A binder for this site on the toxin MazF from Yersiniaceae has to satisfy several kinds of chemistry at once. Exposed strand backbone needs hydrogen-bond partners, nonpolar side chains need cover, and the flanking loops carry acidic and polar groups. The binder here is a nanobody of 116 residues. All structures and outcomes below are computed, and none has been checked by experiment.

Target sequence: MIEYVPDAGDVVWLRTANGHQVVLVISAQAYNRRVGRMLCCPVTVDLKGYPFEVPLGGDPASAALADQLTSLDWRPRDAQLRGRAEPPALNAVRKLAHVLIG

Starting nanobody: EVQLVESGGGLVQAGGSLGLSCSASGLIEIPSFMGWYRQAPGKQREFVARIDRGGSAKYADTVKGRFTISRDNAKNTVYLQMNSLKPEDTAVYYCSSISKLYVEYWGQGTLVTVSS

A model of the two together, with the target as the first chain:
């Protein structure tokens, strides 16, 4: 059985108590596999035109919050592939994150 | 702990009406969306209706004009009024909610049977 390993651009479900949270994976698969963690952004359905919202589309419409980068252990959260962000969206998140980090 | 509990399912004759409700408990915020999905025996779960916090609703084409979704934000409760029911509406109906940070919760389902 081949284990799923999150890769940059993947939109994944993470297990919560009684539900699943959707996040966008930012860090590369090699890092994610080797370290057992991933850098990711939360996804919101509460679209307010905030400058760090990067639209992901979908139904309901959603956006990644590029300024809310976090590091998570993805195995205990049972990360499962939900879909993939289009390359322009991933690139936009990267660009915004770089603005904040320098 | 978040729990979504559906009620109102049952047996109804074709052409009849039935109202479903779903109460959410344990939520720390008013959900951005609440909605209904259904699953007929041997078929995949399908979207029925969804309503945002402000009351704007979206429906599957197969139920438009016959079903009406509404919600009571103070009670974290969503309703589905089903009119002009058809045998093909027979399914287990599942309540759903989506929080601001795209956390999805699901109910256990309530059976609706429409006899011809």
């Amino acid at each position: 059985m081949i284990e799923y390993v999150p890769d940059a651009g993947d939109v994944v479900w993470l297990r919560t108590a009684n539900g699943h949270q959707v996040v966008l994976v930012i860090s590369a698969q090699a890092y994610n596999r080797r370290v057992g963690r991933m850098l990711c952004c939360p996804v919101t359905v509460d679209l307010k035109g905030y400058p760090f919202e990067v639209p992901l589309g979908g139904d309901p419409a959603s956006a990644a919050l590029a300024d809310q980068l976090t590091s998570l252990d993805w195995r205990p959260r049972d990360a499962q592939l939900r879909g993939r962000a289009e390359p322009p969206a991933l690139n936009a998140v990267r660009k915004l994150a770089h603005v904040l980090i320098g | 702990e978040v729990q979504l509990v559906e009620s109102g399912g049952g047996l109804v004759q074709a052409g009849g009406s039935l109202g479903l409700s779903c109460s959410a408990s344990g939520l720390i915020e008013i959900p951005s969306f609440m909605g209904w999905y259904r699953q007929a025996p041997g078929k995949q779960r399908e979207f029925v209706a969804r309503i945002d916090r402000g009351g704007s609703a979206k429906y599957a084409d197969t139920v438009k004009g016959r079903f009406t979704i509404s919600r009571d934000n103070a009670k974290n409760t969503v309703y589905l009024q089903m009119n002009s029911l058809k045998p093909e509406d027979t399914a287990v109906y599942y309540c759903s909610s989506i929080s601001k940070l795209y956390v999805e919760y699901w109910g256990q389902g309530t059976l609706v049977t429409v006899s011809s």

Residues are numbered sequentially along each chain, not by an antibody scheme. At the start, the nanobody's CDR3 loop pairs with target backbone at H20, V22 and V45, while CDR1 and CDR2 meet the surface around target V45, D59 and P60. Mutated residues always belong to the nanobody.

## Variant 1: F33L and R50P

F33 in CDR1 rests against target V45 and P60. R50 in CDR2 also contacts P60 and forms a salt bridge with target D59. With F33L and R50P, the variant ranks far lower than the starting design. No reliable binding pose emerges. Proline cannot supply the salt bridge and may distort the nanobody's backbone, though the lost aromatic ring could also matter.

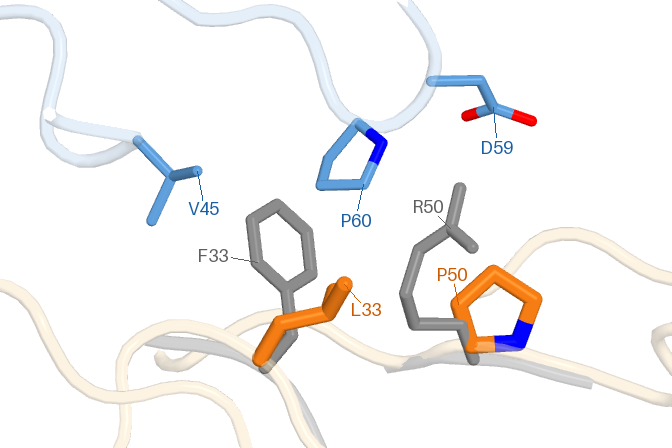
F33L and R50P near target V45, D59 and P60, with the variant laid onto the earlier pose, old side chains in gray, new ones in orange and target residues in blue. Only one of the repeated predictions is pictured each time, with dashes for its possible hydrogen bonds; the description keeps to bonds found in a majority of the models.

## Variant 2: Y102M and E104N

In CDR3, Y102 pairs with the backbone of target V22, lies among V22, V43, V45, P60, S62 and R82, and hydrogen-bonds to R82. Nanobody E104 pairs with the backbone of target H20. The predicted effect of Y102M and E104N is strongly negative, and the complex cannot be placed with confidence. Asparagine could in principle keep the backbone pairing, so losing tyrosine's ring and hydroxyl is the likelier cause.

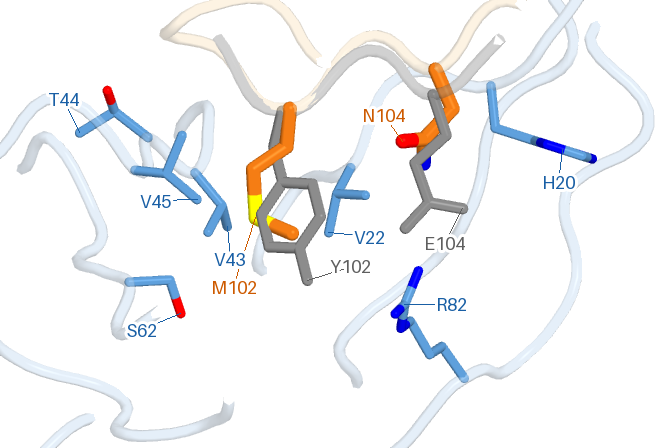
Y102M and E104N with target H20, V22, V43, V45 and R82.

## Variant 3: F33A and S99R

F33A removes the ring covering target V45 and P60, and S99R enlarges a CDR3 residue that only grazes V45. This variant underperforms badly in silico, with no dependable pose. Alanine may leave the nonpolar patch uncovered, and arginine may crowd the loop.

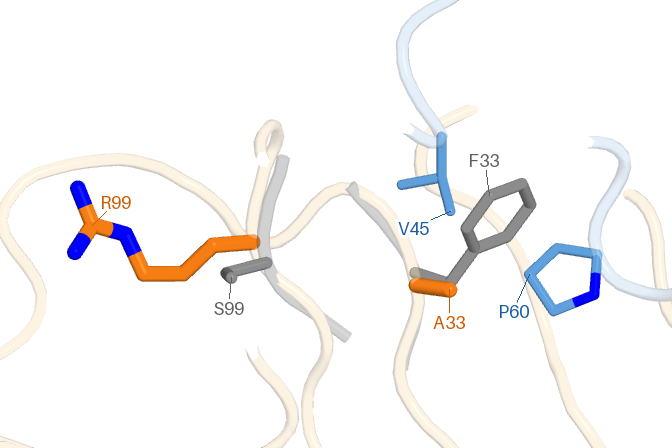
F33A and S99R beside target V45 and P60.

## Variant 4: L101H and E104S

L101 in CDR3 lightly brushes target Q21, P42, V43, T44 and L65, while E104 pairs with the backbone of target H20. Together, L101H and E104S rank lower than the starting design. The pose is uncertain. Histidine may be too polar for these largely nonpolar surroundings, but its effect cannot be separated from that of serine.

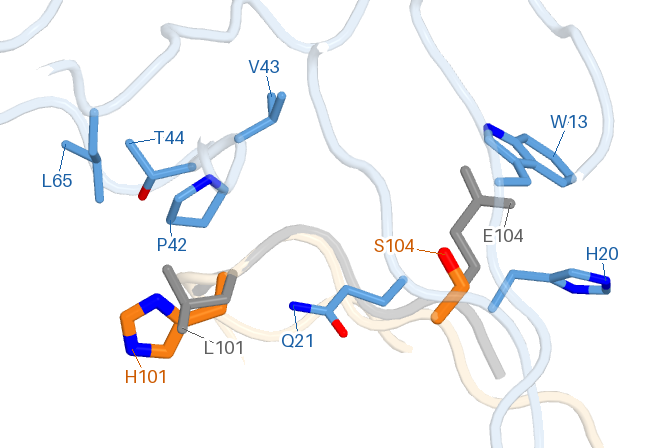
L101H and E104S with target W13, H20, P42, V43 and L65.

## Variant 5: F33Y and V103I

F33Y adds a hydroxyl to the ring on target V45 and P60. V103I lengthens a CDR3 side chain lying against target Q21. The modelled interface improves, and both mutations are carried forward in the best design so far. Each new residue keeps the same partners, so the contacts do not explain the gain. A closer fit from slightly larger side chains is one possibility.

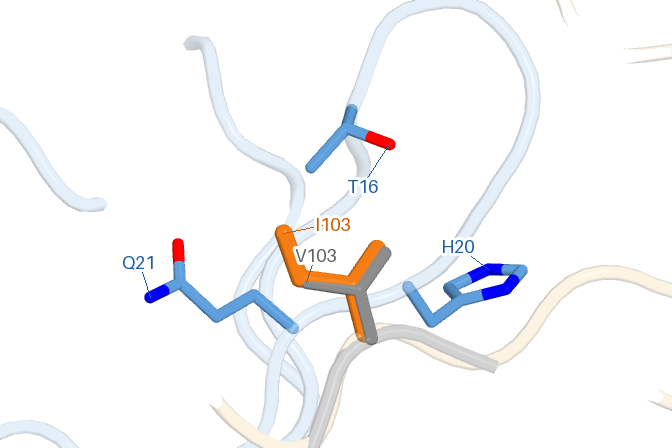
V103I near target T16, H20 and Q21.

## Variant 6: R50N, Y102L and E104S

R50 salt-bridges to target D59, and Y102 contacts the target valines and R82. E104 now hydrogen-bonds to target W13 as well as pairing with H20. R50N, Y102L and E104S are expected to hurt severely relative to the best design so far. No credible pose is found. The charge facing D59, the aromatic ring and the acidic side chain disappear together, and any of them could contribute.

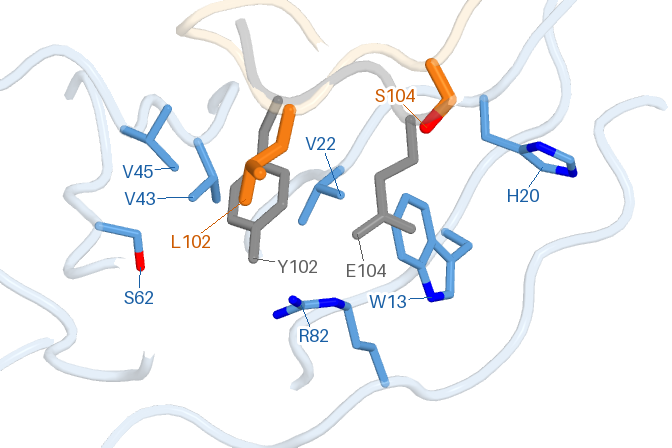
Y102L and E104S with target W13, H20, V22, V43, V45 and R82.

## Variant 7: Y33F, K58D and L101W

Y33F restores phenylalanine over target V45 and P60, K58D reverses a CDR2 charge paired with target D59, and L101W enlarges the lightly engaged leucine. The combination underperforms in silico. F33 keeps its partners and W101 settles against target P42, T44 and L65, but D58 makes no lasting contact, as expected of an acid near another acid. Nanobody I103 gains contact with target H20, while backbone hydrogen bonds from Y102 to target V22 and from framework V2 to target N18 vanish. The added packing may come at the cost of backbone alignment.

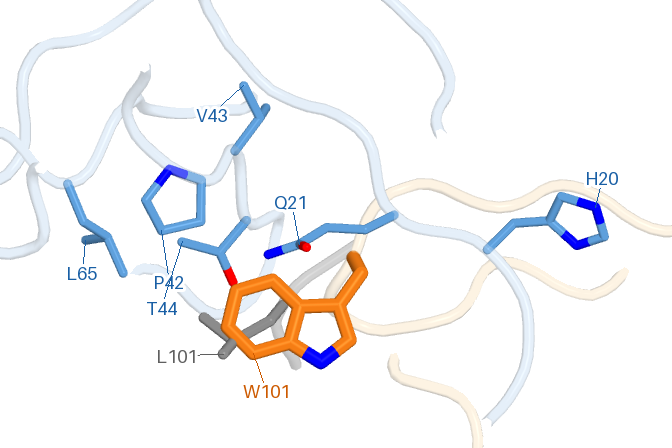
L101W among target Q21, P42, V43, T44 and L65.

## Variant 8: Y33N and Y102N

Y33 covers target V45 and P60, and Y102 lies against target V22, V43, V45 and S62. With Y33N and Y102N, the design ranks far below the best so far. Its pose is unresolved, probably because small polar amides cannot cover the nonpolar surface as the rings do.

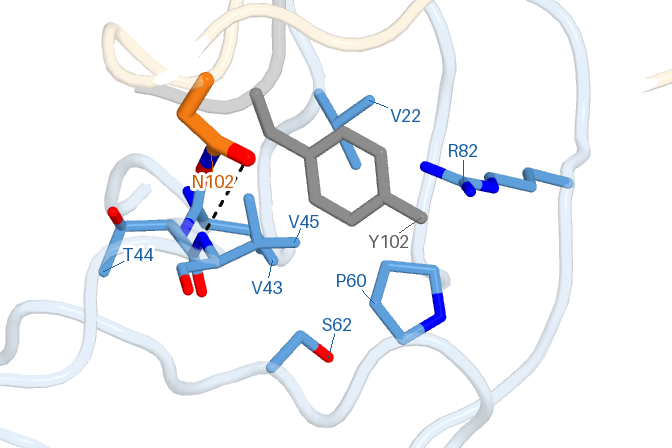
Y102N with target V22, V43, V45, P60, S62 and R82.

## Variant 9: K100A and I103N

K100 in CDR3 hydrogen-bonds through its backbone to target T44 and V45 and leans on D46, although its charge lies near target K48. I103 rests on target Q21. K100A and I103N have a large negative predicted effect, leaving no trustworthy pose. Alanine can still form backbone bonds, which casts some suspicion on the loss of nonpolar bulk at position 103.

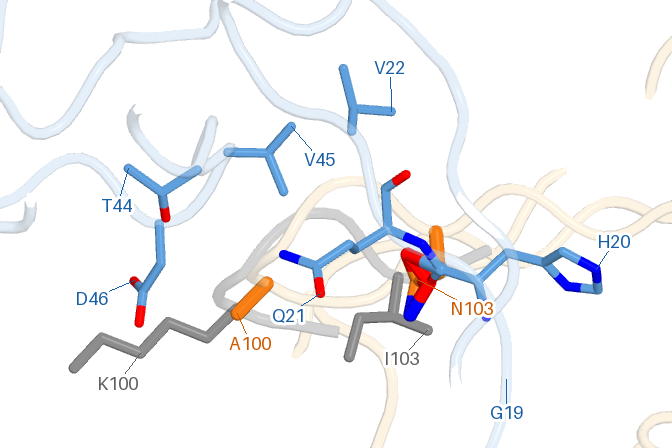
K100A and I103N with target Q21, T44, V45 and D46.

## Variant 10: S99T and K100S

S99T adds a methyl group to the residue grazing target V45, and K100S shortens and neutralizes the side chain near target D46 and K48. This pair outperforms the best design so far in silico and takes its place. T99 remains peripheral, while S100 preserves the backbone bonds and the contact with D46. Relief of repulsion from K48 may help, as may threonine's preference for an extended backbone.

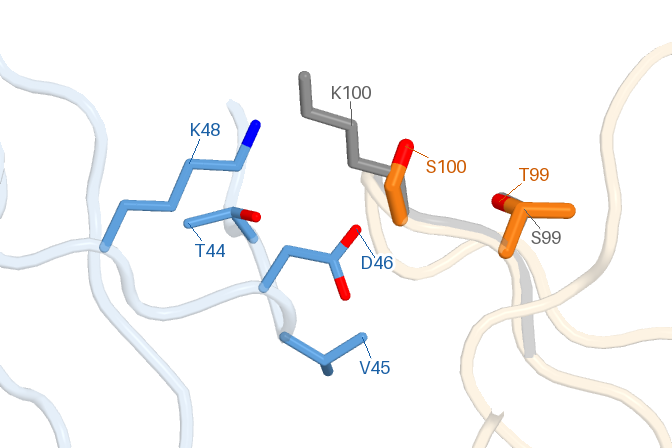
K100S and S99T beside target T44, V45, D46 and K48.

## Variant 11: I103R and Y105L

I103 contacts target Q21, and Y105, at the end of CDR3, lies on the target loop at N18 and G19. With I103R and Y105L, the modelled interface deteriorates sharply. R103 still reaches Q21, but L105 retains only N18, and nanobody E104 loses its hydrogen bond to target W13. Y102 gains backbone pairing with target V43 and packing on R82, without rescuing the variant. Poorer loop coverage or a badly accommodated charge may be responsible.

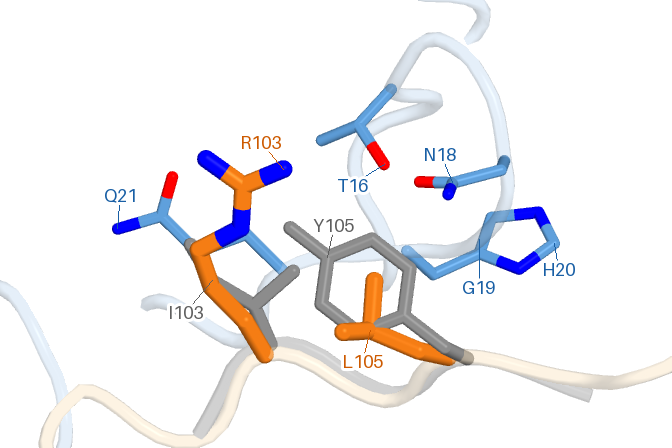
I103R and Y105L with target T16, N18, G19, H20 and Q21.

## Variant 12: S32V, S100K and Y105E

S32 in CDR1 hydrogen-bonds to target D46, S100 bonds to target T44 and V45, and Y105 covers target N18 and G19. S32V, S100K and Y105E are together expected to help, and the variant becomes the best design so far.

V32 trades the hydrogen bond for packing on target V45 and D46. K100 keeps the backbone bonds, now with no close approach to target K48, so lysine itself appears acceptable here. E105 hydrogen-bonds to target T16 and the backbone of N18 and G19. Backbone pairing also extends, from nanobody Y102 to target V43 and from framework W106 to target N18, although E104 loses its bond to target W13. Glutamate plausibly suits the loop's hydrogen-bond donors, but the credit cannot be assigned to one mutation.

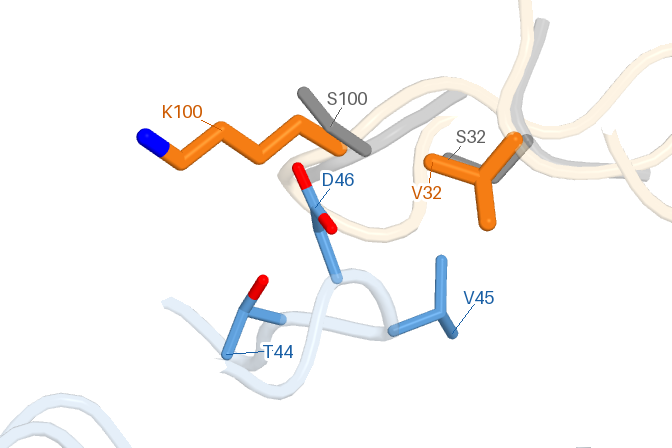
S100K and S32V next to target T44, V45 and D46.

## Variant 13: R53F, L101T and Y102W

R53 in CDR2 now forms a salt bridge with target D46. L101 remains in light contact, and Y102 pairs with target V22 and V43 while hydrogen-bonding to R82. R53F, L101T and Y102W send the design far down the ranking, with no convincing pose. Phenylalanine cannot replace the salt bridge, and tryptophan may be too wide for tyrosine's place.

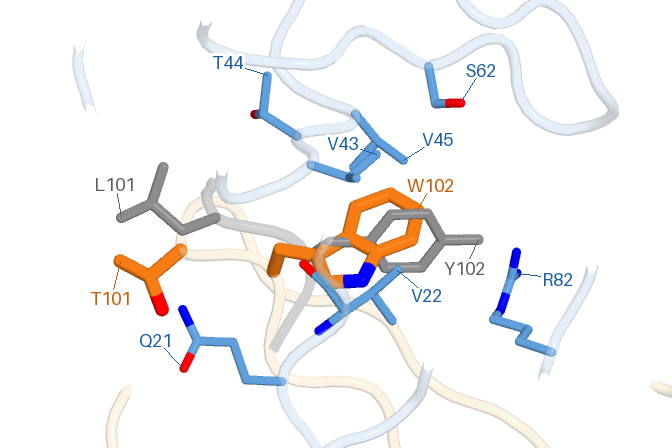
Y102W and L101T with target Q21, V22, V43, V45 and R82.

## Variant 14: R50A, Y102E and I103F

R50A removes a partner of target D59, Y102E replaces the ring among the target valines, and I103F puts a ring where isoleucine meets target Q21. The predicted effect is heavily negative, and no pose is well supported. Although glutamate might attract target R82, burying its charge among valines is probably costly, on top of the lost salt bridge.

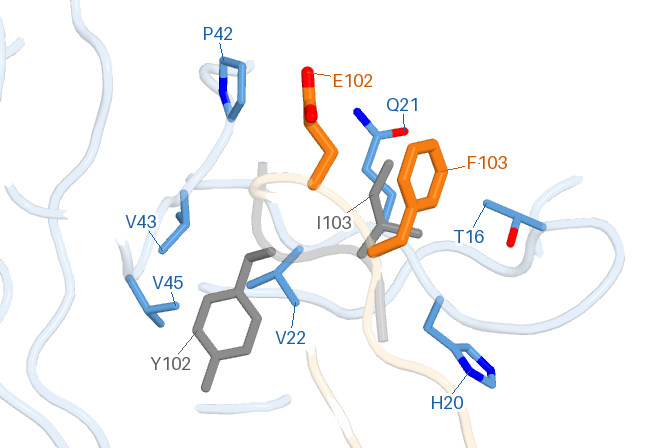
Y102E and I103F with target H20, Q21, V22, V43 and V45.

## Variant 15: I98A and Y102F

I98A trims a CDR3 side chain resting on target V45 and P60. Y102F removes the hydroxyl available to target R82. The modelled interface deteriorates greatly. A98 hardly reaches V45, and F102 keeps its packing but loses the hydrogen bond to R82 and the pairing with V43. Nanobody I28 and I103 gain contacts around target N18 to H20, whereas V32 and R53 leave target D46 and V2 loses its bond to target N18. This suggests a shifted pose, to which either mutation could contribute.

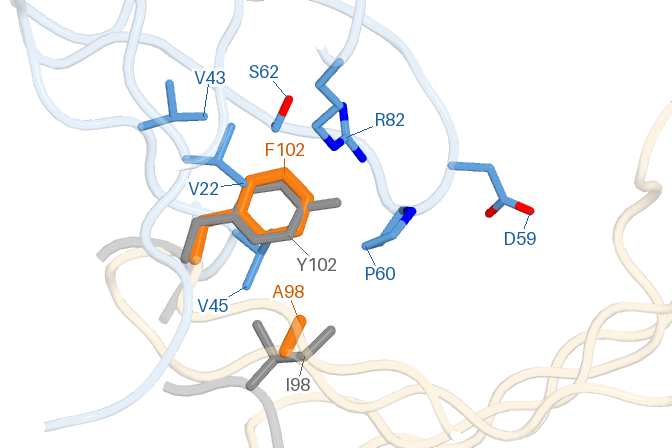
Y102F and I98A with target V22, V43, V45, P60 and R82.

## Variant 16: K100F and Y102R

K100 runs along target T44 to D46, and Y102 sits between the target valines and R82. K100F and Y102R are expected to hurt substantially. The binding geometry is left undefined. Arginine would bring positive charge toward R82, while phenylalanine is an unlikely match for acidic D46.

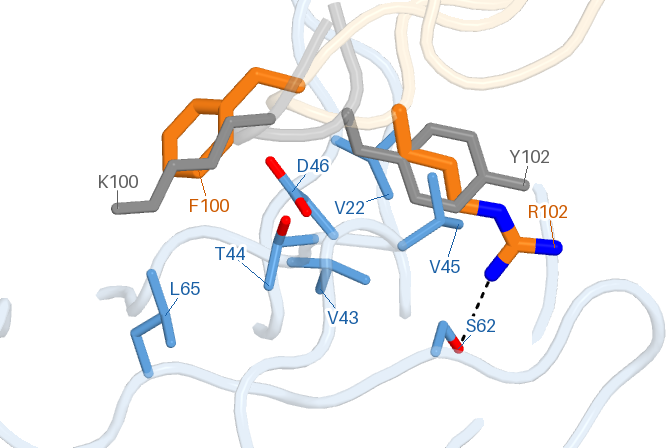
Y102R and K100F with target V22, V43, T44, V45 and D46.

## Variant 17: K100R and Y102R

K100R keeps a positive charge beside target D46, while Y102R again replaces the ring on the target valines. This variant ranks far lower than the best design so far. R100 preserves lysine's contacts, but R102 only packs on target V22, V43 and V45, without backbone pairing or the bond to R82. Nanobody E104 gains contact with target W13, while E105 loses bonds to target T16 and N18, and V2 its bond to N18. Position 102 is thus the more likely source of the damage.

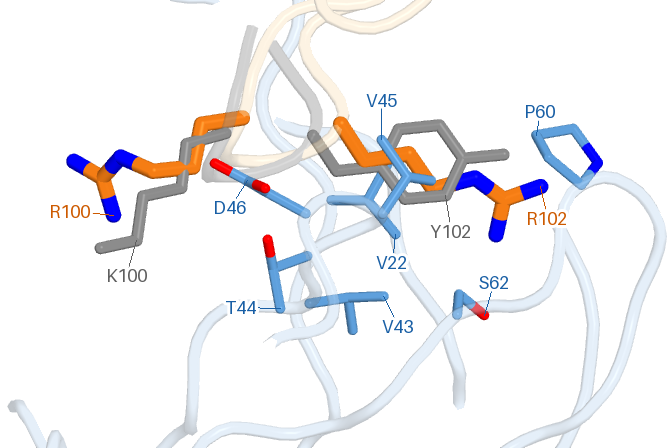
Y102R and K100R with target V22, V43, V45, D46 and P60.

## What the predictions favor

The best design overall is variant 12, which ranks far above the start and has a confidently predicted interface. It carries S32V, F33Y, S99T, V103I and Y105E, with position 100 returned to lysine.

Final nanobody: EVQLVESGGGLVQAGGSLGLSCSASGLIEIPVYMGWYRQAPGKQREFVARIDRGGSAKYADTVKGRFTISRDNAKNTVYLQMNSLKPEDTAVYYCSSITKLYIEEWGQGTLVTVSS

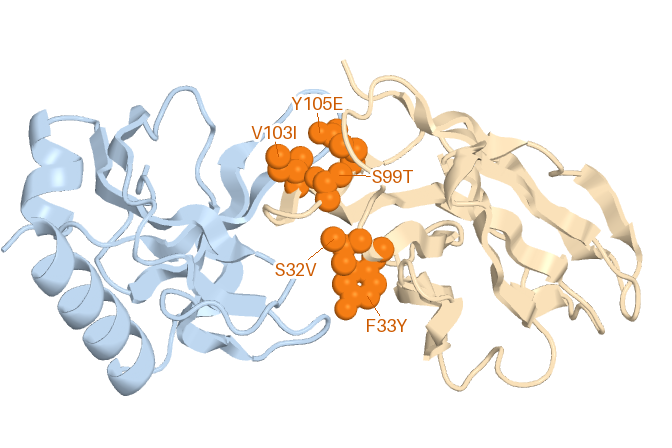
The final complex, with the target in pale blue, the nanobody in pale orange and side chains that differ from the start as orange spheres.

The predictions favor a CDR3 whose backbone pairs with the target: nanobody position 100 with V45, 102 with V22 and V43, and 104 with H20, continued by framework W106 with N18. At the center, tyrosine at 102 supplies both a ring for the target valines and a hydroxyl for target R82. Every variant replacing it ranks far lower, although each also carries other mutations.

Around this center, the models favor an aromatic residue at nanobody position 33 and aliphatic side chains at 32 and 98 to cover the patch at target V45 and P60, with isoleucine at 103 against target Q21. Basic R50 and K58 complement target D59, R53 complements target D46, and glutamate at 105 suits the target loop from T16 to G19. Position 100 works mainly through its backbone and accepts lysine or serine, while the retained L101 and E104 have no better alternative among those tried. The changes to avoid, on these predictions, are shrinking or charging the nonpolar contacts, removing the positive charges opposite the target aspartates, and adding bulk at the expense of backbone pairing.